User: The target is archaeal translation initiation factor 1A: MPKKKYKSHEVIEIKDVRVPIEGEVLGVVERMVGNDKLVVNCTDGKTRLARIRGKFKKKVWIRNGDIVLVAPWDFQDDRADIVWRYNEGEVKWLKSRGYLSGLNV
The starting nanobody is: EVQLVESGGGLVQPGGSLRLSCVGSGRLTEDYINGWYRQAPGQEPEFLARILSSENIYYADSVKGRFTISRDLAKSTVYLQMDYLKPEDTAVYYCNARRYFSPDEAWGQGTQVTVSS

Here is the predicted structure of the unmutated complex.
Amino acid sequence: MPKKKYKSHEVIEIKDVRVPIEGEVLGVVERMVGNDKLVVNCTDGKTRLARIRGKFKKKVWIRNGDIVLVAPWDFQDDRADIVWRYNEGEVKWLKSRGYLSGLNV
Amino acid sequence: EVQLVESGGGLVQPGGSLRLSCVGSGRLTEDYINGWYRQAPGQEPEFLARILSSENIYYADSVKGRFTISRDLAKSTVYLQMDYLKPEDTAVYYCNARRYFSPDEAWGQGTQVTVSS
Repeated sequence: MPKKKYKSHEVIEIKDVRVPIEGEVLGVVERMVGNDKLVVNCTDGKTRLARIRGKFKKKVWIRNGDIVLVAPWDFQDDRADIVWRYNEGEVKWLKSRGYLSGLNV
Repeated sequence: EVQLVESGGGLVQPGGSLRLSCVGSGRLTEDYINGWYRQAPGQEPEFLARILSSENIYYADSVKGRFTISRDLAKSTVYLQMDYLKPEDTAVYYCNARRYFSPDEAWGQGTQVTVSS
């Protein structure tokens, strides 16, 4: 019997939601500042200038308010690479698990 | 999908050096983010170092100046040079790989490093 628990928005898809490992941080895109640069407010309280690597600019569309995973260039640096963009279902999952508690989203 | 195998661990005296290797079964391309982590018994995993595909290298404060991460993409190998080893560096060391905009993640099985007289 197929149940929604086997869909991407349910328990069986939990292992598919990429979560931060140490050295990575979640954030919300505040605004775009160019083709490949974004101001991201992160769960650790820092605001970072993050980039989308050039080869991915045409493959991944990111807009204000999106939740992203970033990898900082330096632990104390306010610059980072964007490594993942979450869809709506994944954001709901992250919220339900408390991953976004440091953000006003 | 890549599989990772660590090697180079062992017993070393305080102040000594070891070089860990992490070989990927598939080709590690510029799309991978490679890192090293360690875990001592009863402790949470600790991040040590990361190479971004842009060649930005990031070290945890606990190992900065003593450890050096590098990689050779042609050999699908990631390295961790560990110098001035201390007893508190005793742990199982793991390498990993994540990819930009992919859910894929690989972890090696770990290699034991023991720093003891």
Where does it bind?

Advisor: All structures and effects here are model predictions, untested by experiment. Numbering is sequential along each chain and follows no antibody scheme.

The nanobody covers target strands and neighbouring loops. In CDR3, Tyr100 and Phe101 lie against target Phe56 and Val83, while Arg98 meets target Arg18, Ile21 and Glu24. CDR1 faces target Arg53 and Lys55, CDR2 lies along target Pro72 to Phe75, and the framework touches target Glu22.

User: What do the binder substitutions p.Glu55Ile and p.Asn56Ala do?

Advisor: Predicted affinity falls sharply. Ile55 rests on target Trp73 and Phe75, where glutamate has no steady contact, and Ala56 still touches target Trp73. These contacts don't explain the loss.

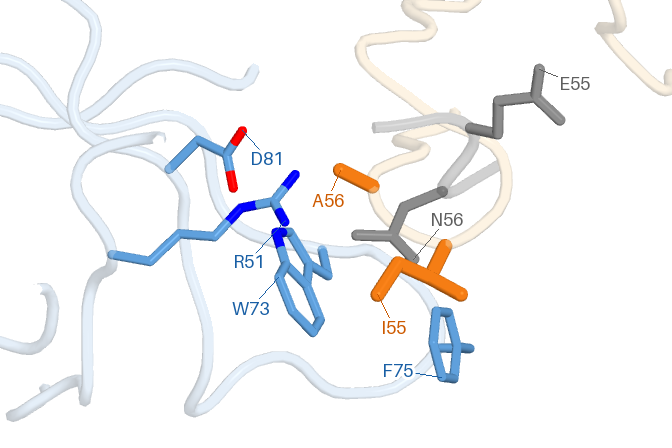
Substitutions p.Glu55Ile and p.Asn56Ala near target Trp73 and Phe75, with old side chains gray, new ones orange and target residues blue. The close-ups each come from a single predicted structure, whose polar contacts are dashed; the text follows the consensus of the predictions, so the two can differ.

User: What about p.Glu30Asp, p.Glu55Ile and p.Tyr58Leu?

Advisor: This mutant is predicted to bind better and becomes the baseline. Asp30 keeps the backbone hydrogen bond to target Arg53 and adds salt bridges with that residue and target Lys55. Ile55 has no steady partner, and Leu58 trades tyrosine's packing on target Asp74 and Phe75 for glancing contacts. The shorter acid may suit the basic patch, though its contribution isn't isolated.

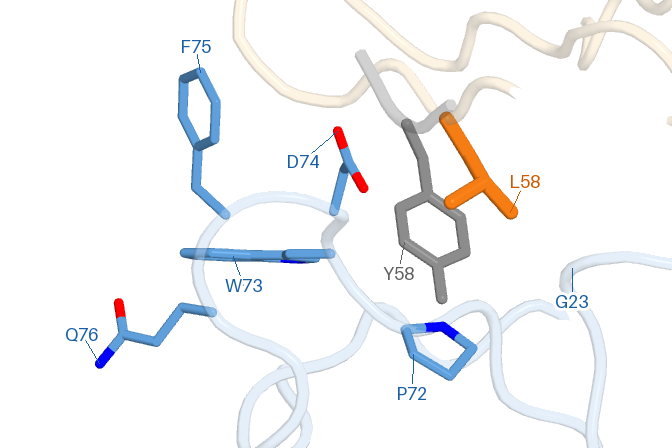
Substitution p.Tyr58Leu near target Gly23, Asp74 and Phe75.

User: And p.Ile57Ser, p.Tyr100Pro and p.Pro103Ala?

Advisor: The mutant is far inferior by the score, with no reliable binding arrangement. In the baseline, Tyr100 nestles among target Arg53, Phe56, Asp81 and Val83, and Pro103 meets target Trp84. Proline at 100 removes a ring and a backbone NH, plausibly distorting CDR3.

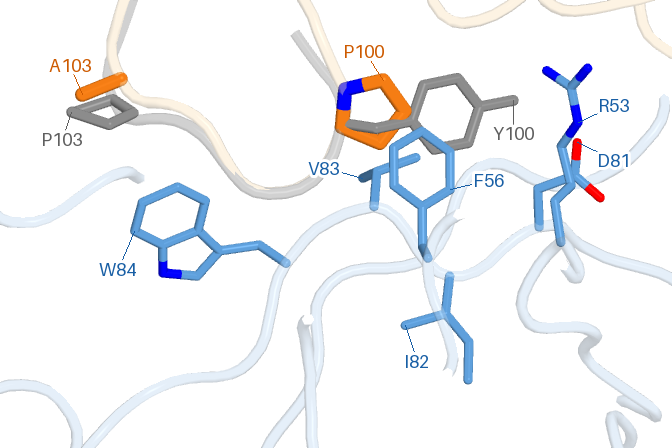
Substitutions p.Tyr100Pro and p.Pro103Ala near target Phe56, Asp81 and Trp84.

User: How do p.Leu58Met, p.Phe101Ile and p.Pro103Lys fare?

Advisor: Predicted affinity falls a long way. Ile101 retains the backbone hydrogen bond with target Val83 but loses phenylalanine's contacts with target Ile52, Phe56 and Trp84, and Tyr100 parts from target Asp81. Closer packing by Met58 and a salt bridge from Lys103 to target Glu90 apparently cannot compensate.

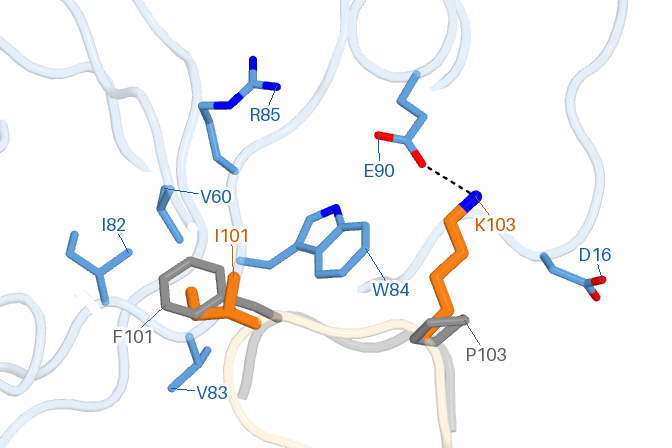
Substitutions p.Phe101Ile and p.Pro103Lys near target Val83, Trp84 and Glu90.

User: What happens with p.Arg50Glu and p.Pro103Gly?

Advisor: The mutant is predicted to bind much worse, and its placement is uncertain. Baseline Arg50 donates a hydrogen bond to the backbone of target Pro72. Glutamate cannot do that and might be repelled by target Glu22, while glycine may loosen CDR3 beside target Trp84.

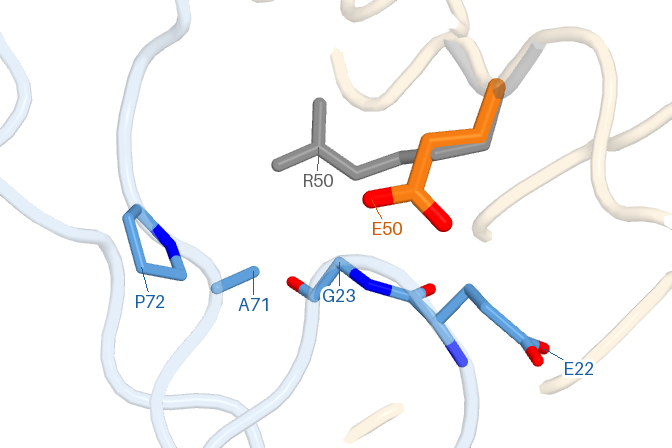
Substitution p.Arg50Glu, overlaid on the baseline pose, near target Glu22 and Pro72.

User: And p.Arg50Thr with p.Arg98Asn?

Advisor: Predicted affinity again falls steeply, with no dependable complex. Baseline Arg98 forms a salt bridge with target Glu24 and hydrogen-bonds to the backbone of target Val19. Both replacements are short and neutral, so lost reach and charge are plausible causes.

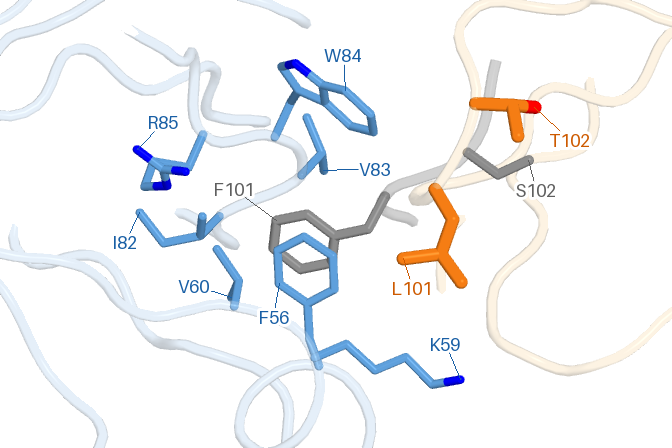
Substitutions p.Phe101Leu and p.Ser102Thr near target Phe56, Val83 and Trp84.

User: What about p.Phe101Leu with p.Ser102Thr, which precedes that arginine pair in the series and starts from the same baseline?

Advisor: It too is far inferior by the score. Leu101 only grazes target Phe56 and Trp84 and loses the backbone bond with target Val83. Thr102 drops serine's backbone bond to target Arg18, and Tyr100 leaves target Asp81. The CDR3 tip seems less well seated, whereas p.Arg50Thr with p.Arg98Asn alters the side facing target Glu24.

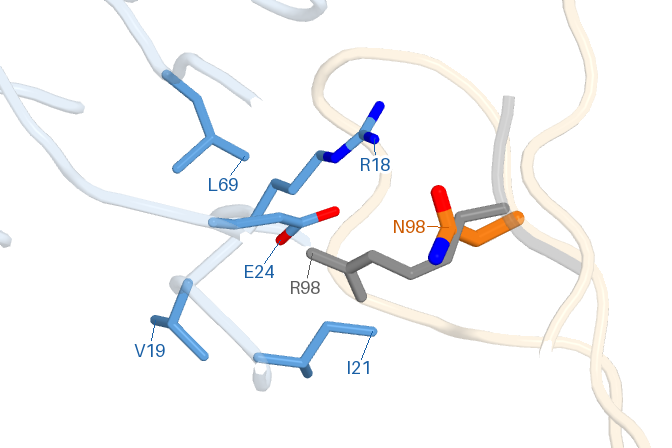
Substitution p.Arg98Asn, overlaid on the baseline pose, near target Arg18, Val19 and Glu24.

User: What comes of p.Asp31Ser, p.Asn96Thr and p.Tyr100Trp?

Advisor: Predicted affinity falls greatly. Trp100 keeps tyrosine's neighbours but not its hydrogen bond to target Asp81. Ser31 exchanges contact with target Phe56 for a hydrogen bond to target Lys55, and position 96 stays unengaged. Ile33 and Arg98 also lose contacts, suggesting that the bulkier ring may unsettle the fit.

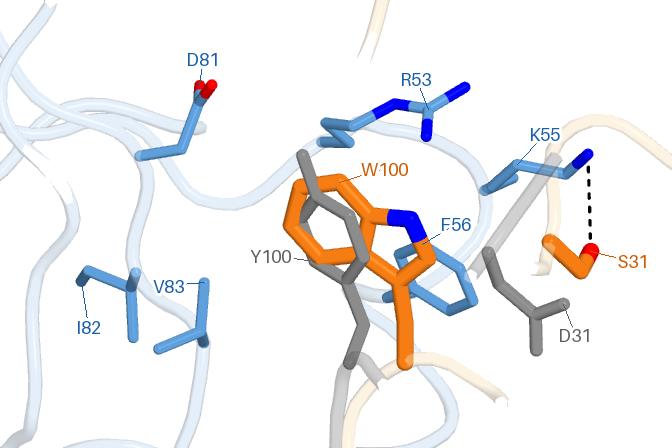
Substitutions p.Tyr100Trp and p.Asp31Ser near target Lys55, Phe56 and Asp81.

User: How about p.Arg99Asp and p.Tyr100Gln?

Advisor: This mutant is predicted to bind worse. Asp99 preserves the backbone bond to target Arg18, but of tyrosine's partners Gln100 keeps only target Phe56. A flexible amide probably covers this surface less well than a flat ring.

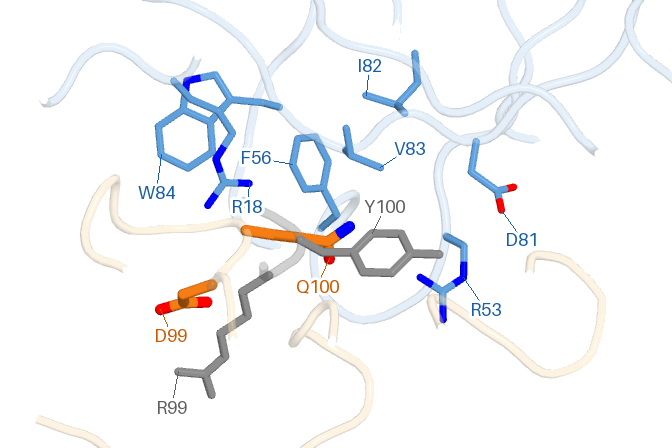
Substitutions p.Tyr100Gln and p.Arg99Asp near target Arg18, Phe56 and Asp81.

User: And p.Leu58Thr, p.Ser102Pro and p.Pro103Ser?

Advisor: The result is far inferior by the score and cannot be placed confidently. Baseline Leu58 makes only light contact, whereas Ser102 bonds through its backbone to target Arg18 and Pro103 leans on target Trp84. Moving the proline could reshape that turn.

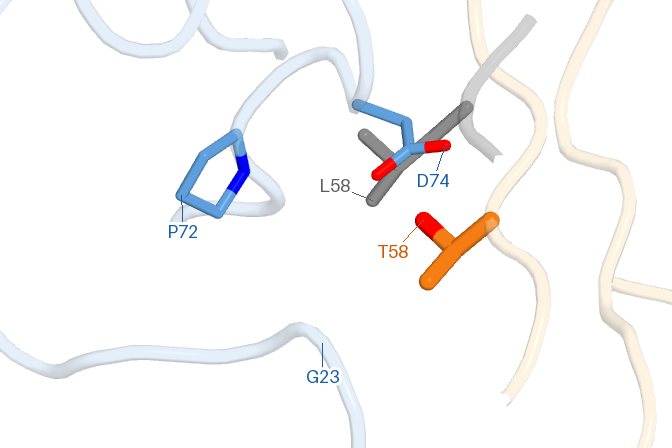
Substitution p.Leu58Thr near target Gly23, Pro72 and Asp74.

User: What do p.Asp30Glu, p.Leu58Tyr and p.Arg99Trp give?

Advisor: A large fall in predicted affinity, without a trustworthy structure. Two substitutions restore starting residues, putting Asp30's salt bridges at risk. Since the starting design accommodates both, suspicion also falls on bulky Trp99, at a position whose backbone holds target Arg18.

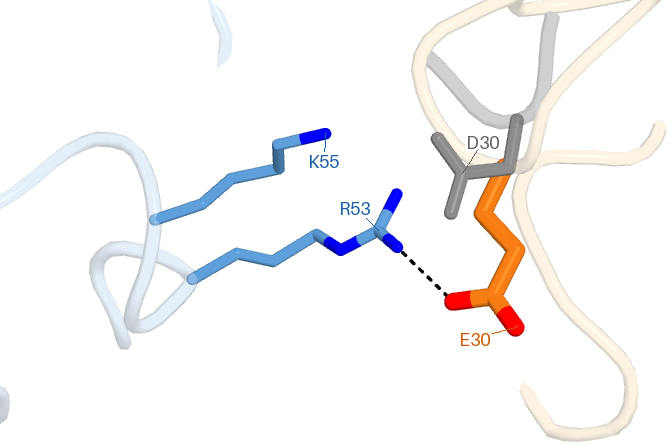
Substitution p.Asp30Glu near target Arg53 and Lys55.

User: What about p.Arg98Tyr and p.Phe101Met?

Advisor: The mutant is predicted to bind far worse, and its contacts are unresolved. Tyrosine cannot replace Arg98's salt bridge to target Glu24, and methionine lacks the ring that Phe101 sets against target Val60 and Trp84. Either loss could matter.

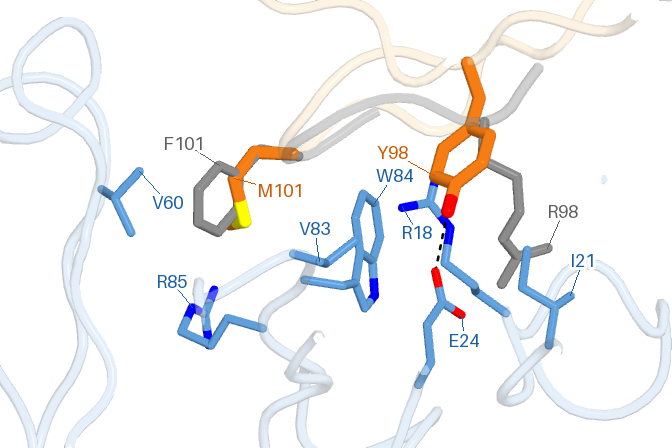
Substitutions p.Phe101Met and p.Arg98Tyr near target Glu24, Val60 and Trp84.

User: And p.Arg50Lys with p.Phe101Tyr?

Advisor: Predicted affinity falls sharply. Lys50 moves from the backbone of target Pro72 to that of Glu22 and pairs with target Glu24. Tyr101 keeps most of phenylalanine's contacts and adds a hydrogen bond to the backbone of target Ile82. Burying a hydroxyl may be costly, but the contacts offer no clear explanation.

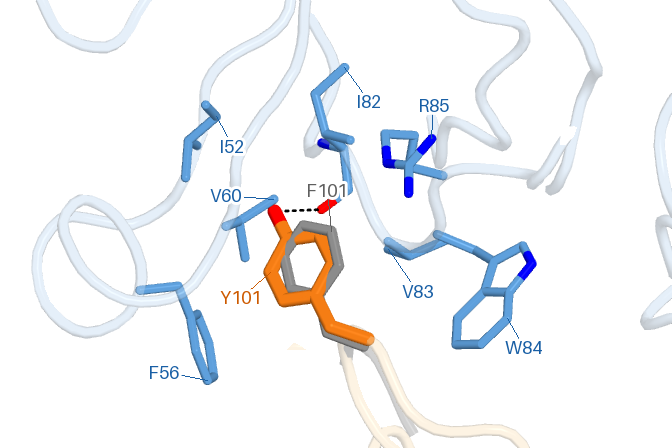
Substitution p.Phe101Tyr near target Phe56, Ile82 and Trp84.

User: How do p.Ile33Tyr and p.Arg50Met compare?

Advisor: They leave the mutant far inferior by the score. The binder shifts: position 33 leaves target Val83 for Val19 and Pro20, and Met50 touches the target's Tyr99 instead of bonding to its Pro72. Binder Tyr100 also loses target Asp81. Added bulk at 33 or lost charge at 50 may drive the movement.

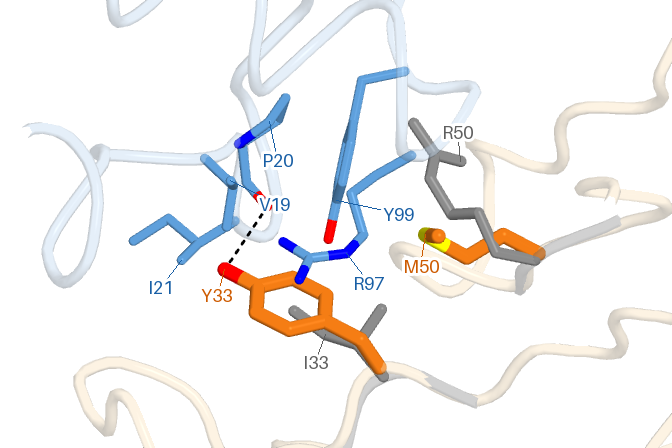
Substitutions p.Ile33Tyr and p.Arg50Met near target Val19, Pro20 and Tyr99, with the old binder overlaid on the new pose.

User: What happens with p.Ile57His and p.Glu105Asp?

Advisor: Predicted affinity rises, and both join the baseline. His57 brushes target Asp74 much as isoleucine does, and neither acid at 105 has a steady partner. Arg98 gains packing against target Glu24, while Phe101 loses target Ile52. The cause of the gain is unclear.

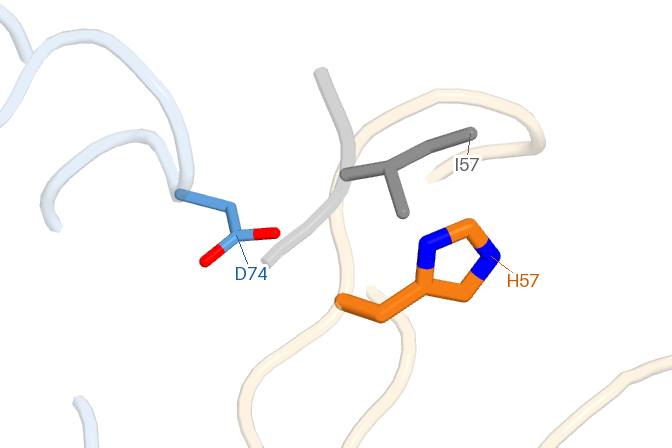
Substitution p.Ile57His beside target Asp74.

User: And p.Asp31Tyr, p.Arg98Glu and p.Phe101Asn?

Advisor: This mutant is predicted to bind much worse, with no credible docking. It removes Asp31's charge beside target Lys55, puts an acid where Arg98 pairs with target Glu24, and replaces Phe101's ring with a polar amide. All three could contribute.

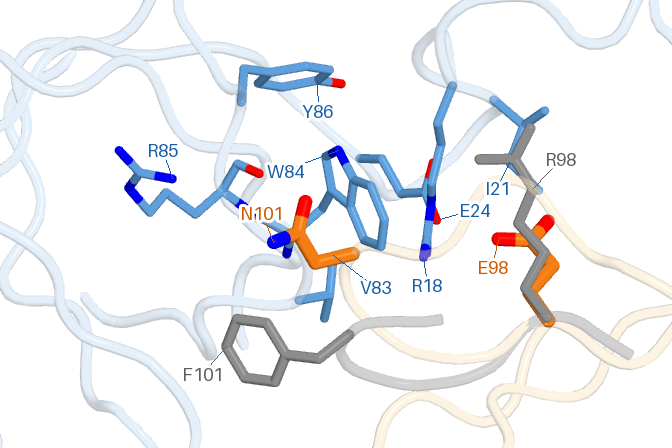
Substitutions p.Arg98Glu and p.Phe101Asn, overlaid on the baseline pose, near target Glu24, Val83 and Trp84.

User: What about p.Asn56Ala and p.Pro103Gln?

Advisor: The mutant is superior by the score and becomes the baseline. Gln103 stays against target Trp84 and adds a hydrogen bond to the backbone of target Asp16. Ala56 has only a light hold on target Trp73 and Asp74, losing asparagine's hydrogen bond, and Arg50 switches from target Pro72 to a salt bridge with Glu22. The gains seem to outweigh losing Asp31's salt bridge and Tyr100's hydrogen bond. Since p.Asn56Ala also appears in an inferior mutant, context probably matters.

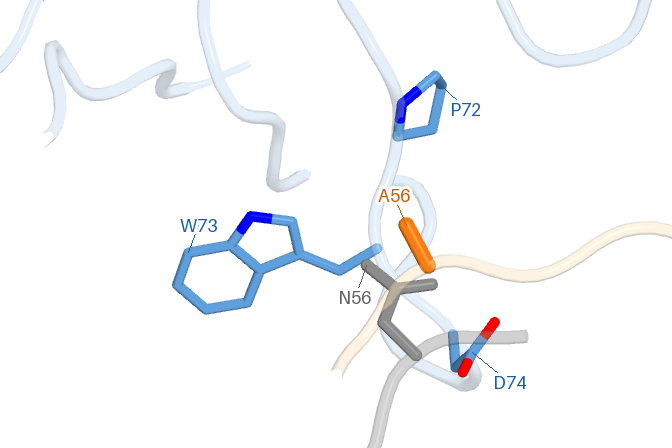
Substitution p.Asn56Ala near target Pro72, Trp73 and Asp74.

User: How do p.Arg99Phe and p.Tyr100Asn fare?

Advisor: Predicted affinity falls steeply, and no reliable complex emerges. Asparagine is probably too small to span target Arg53, Phe56 and Val83 as Tyr100 does, and Phe99 may disturb the backbone bond to target Arg18.

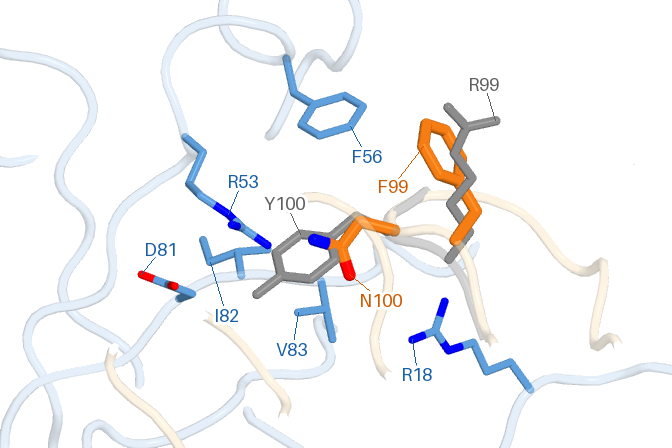
Substitutions p.Tyr100Asn and p.Arg99Phe near target Arg18, Arg53 and Phe56.

User: Which design is best overall?

Advisor: The one carrying p.Glu30Asp, p.Glu55Ile, p.Asn56Ala, p.Ile57His, p.Tyr58Leu, p.Pro103Gln and p.Glu105Asp. It is predicted to bind far better than the start, with a confidently modelled interface.

Its sequence is: EVQLVESGGGLVQPGGSLRLSCVGSGRLTDDYINGWYRQAPGQEPEFLARILSSIAHLYADSVKGRFTISRDLAKSTVYLQMDYLKPEDTAVYYCNARRYFSQDDAWGQGTQVTVSS

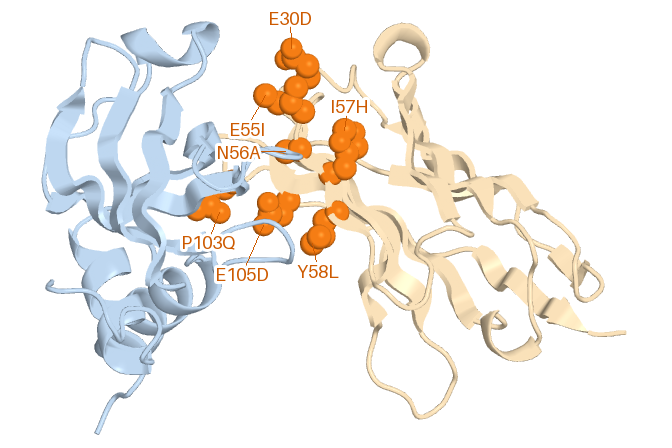
The final complex, with the target pale blue, the binder pale orange and side chains that differ from the start as orange spheres.

User: What does this target want from a binder?

Advisor: The predictions favor Tyr100 and Phe101 on the hydrophobic surface around target Phe56 and Val83, with Phe101 also pairing with the target's backbone. Tyrosine's packing seems more important than its hydrogen bond, which the best design lacks. They also favor complementary charges: Asp30 beside target Arg53 and Lys55, and the long, positive Arg50 and Arg98 beside target Glu22 and Glu24.

There is room for change at binder positions 55 to 58, 103 and 105. In the final model, Ile55 and His57 engage target Trp73 and Asp74, Gln103 reaches target Asp16, and Asp105 pairs with target Arg18.

The predictions discourage replacing either ring or either of those arginines, even conservatively, as well as proline at 100 or 102 and aromatics at 33 or 99. Every mutant combines substitutions, so these preferences for individual positions remain inferences.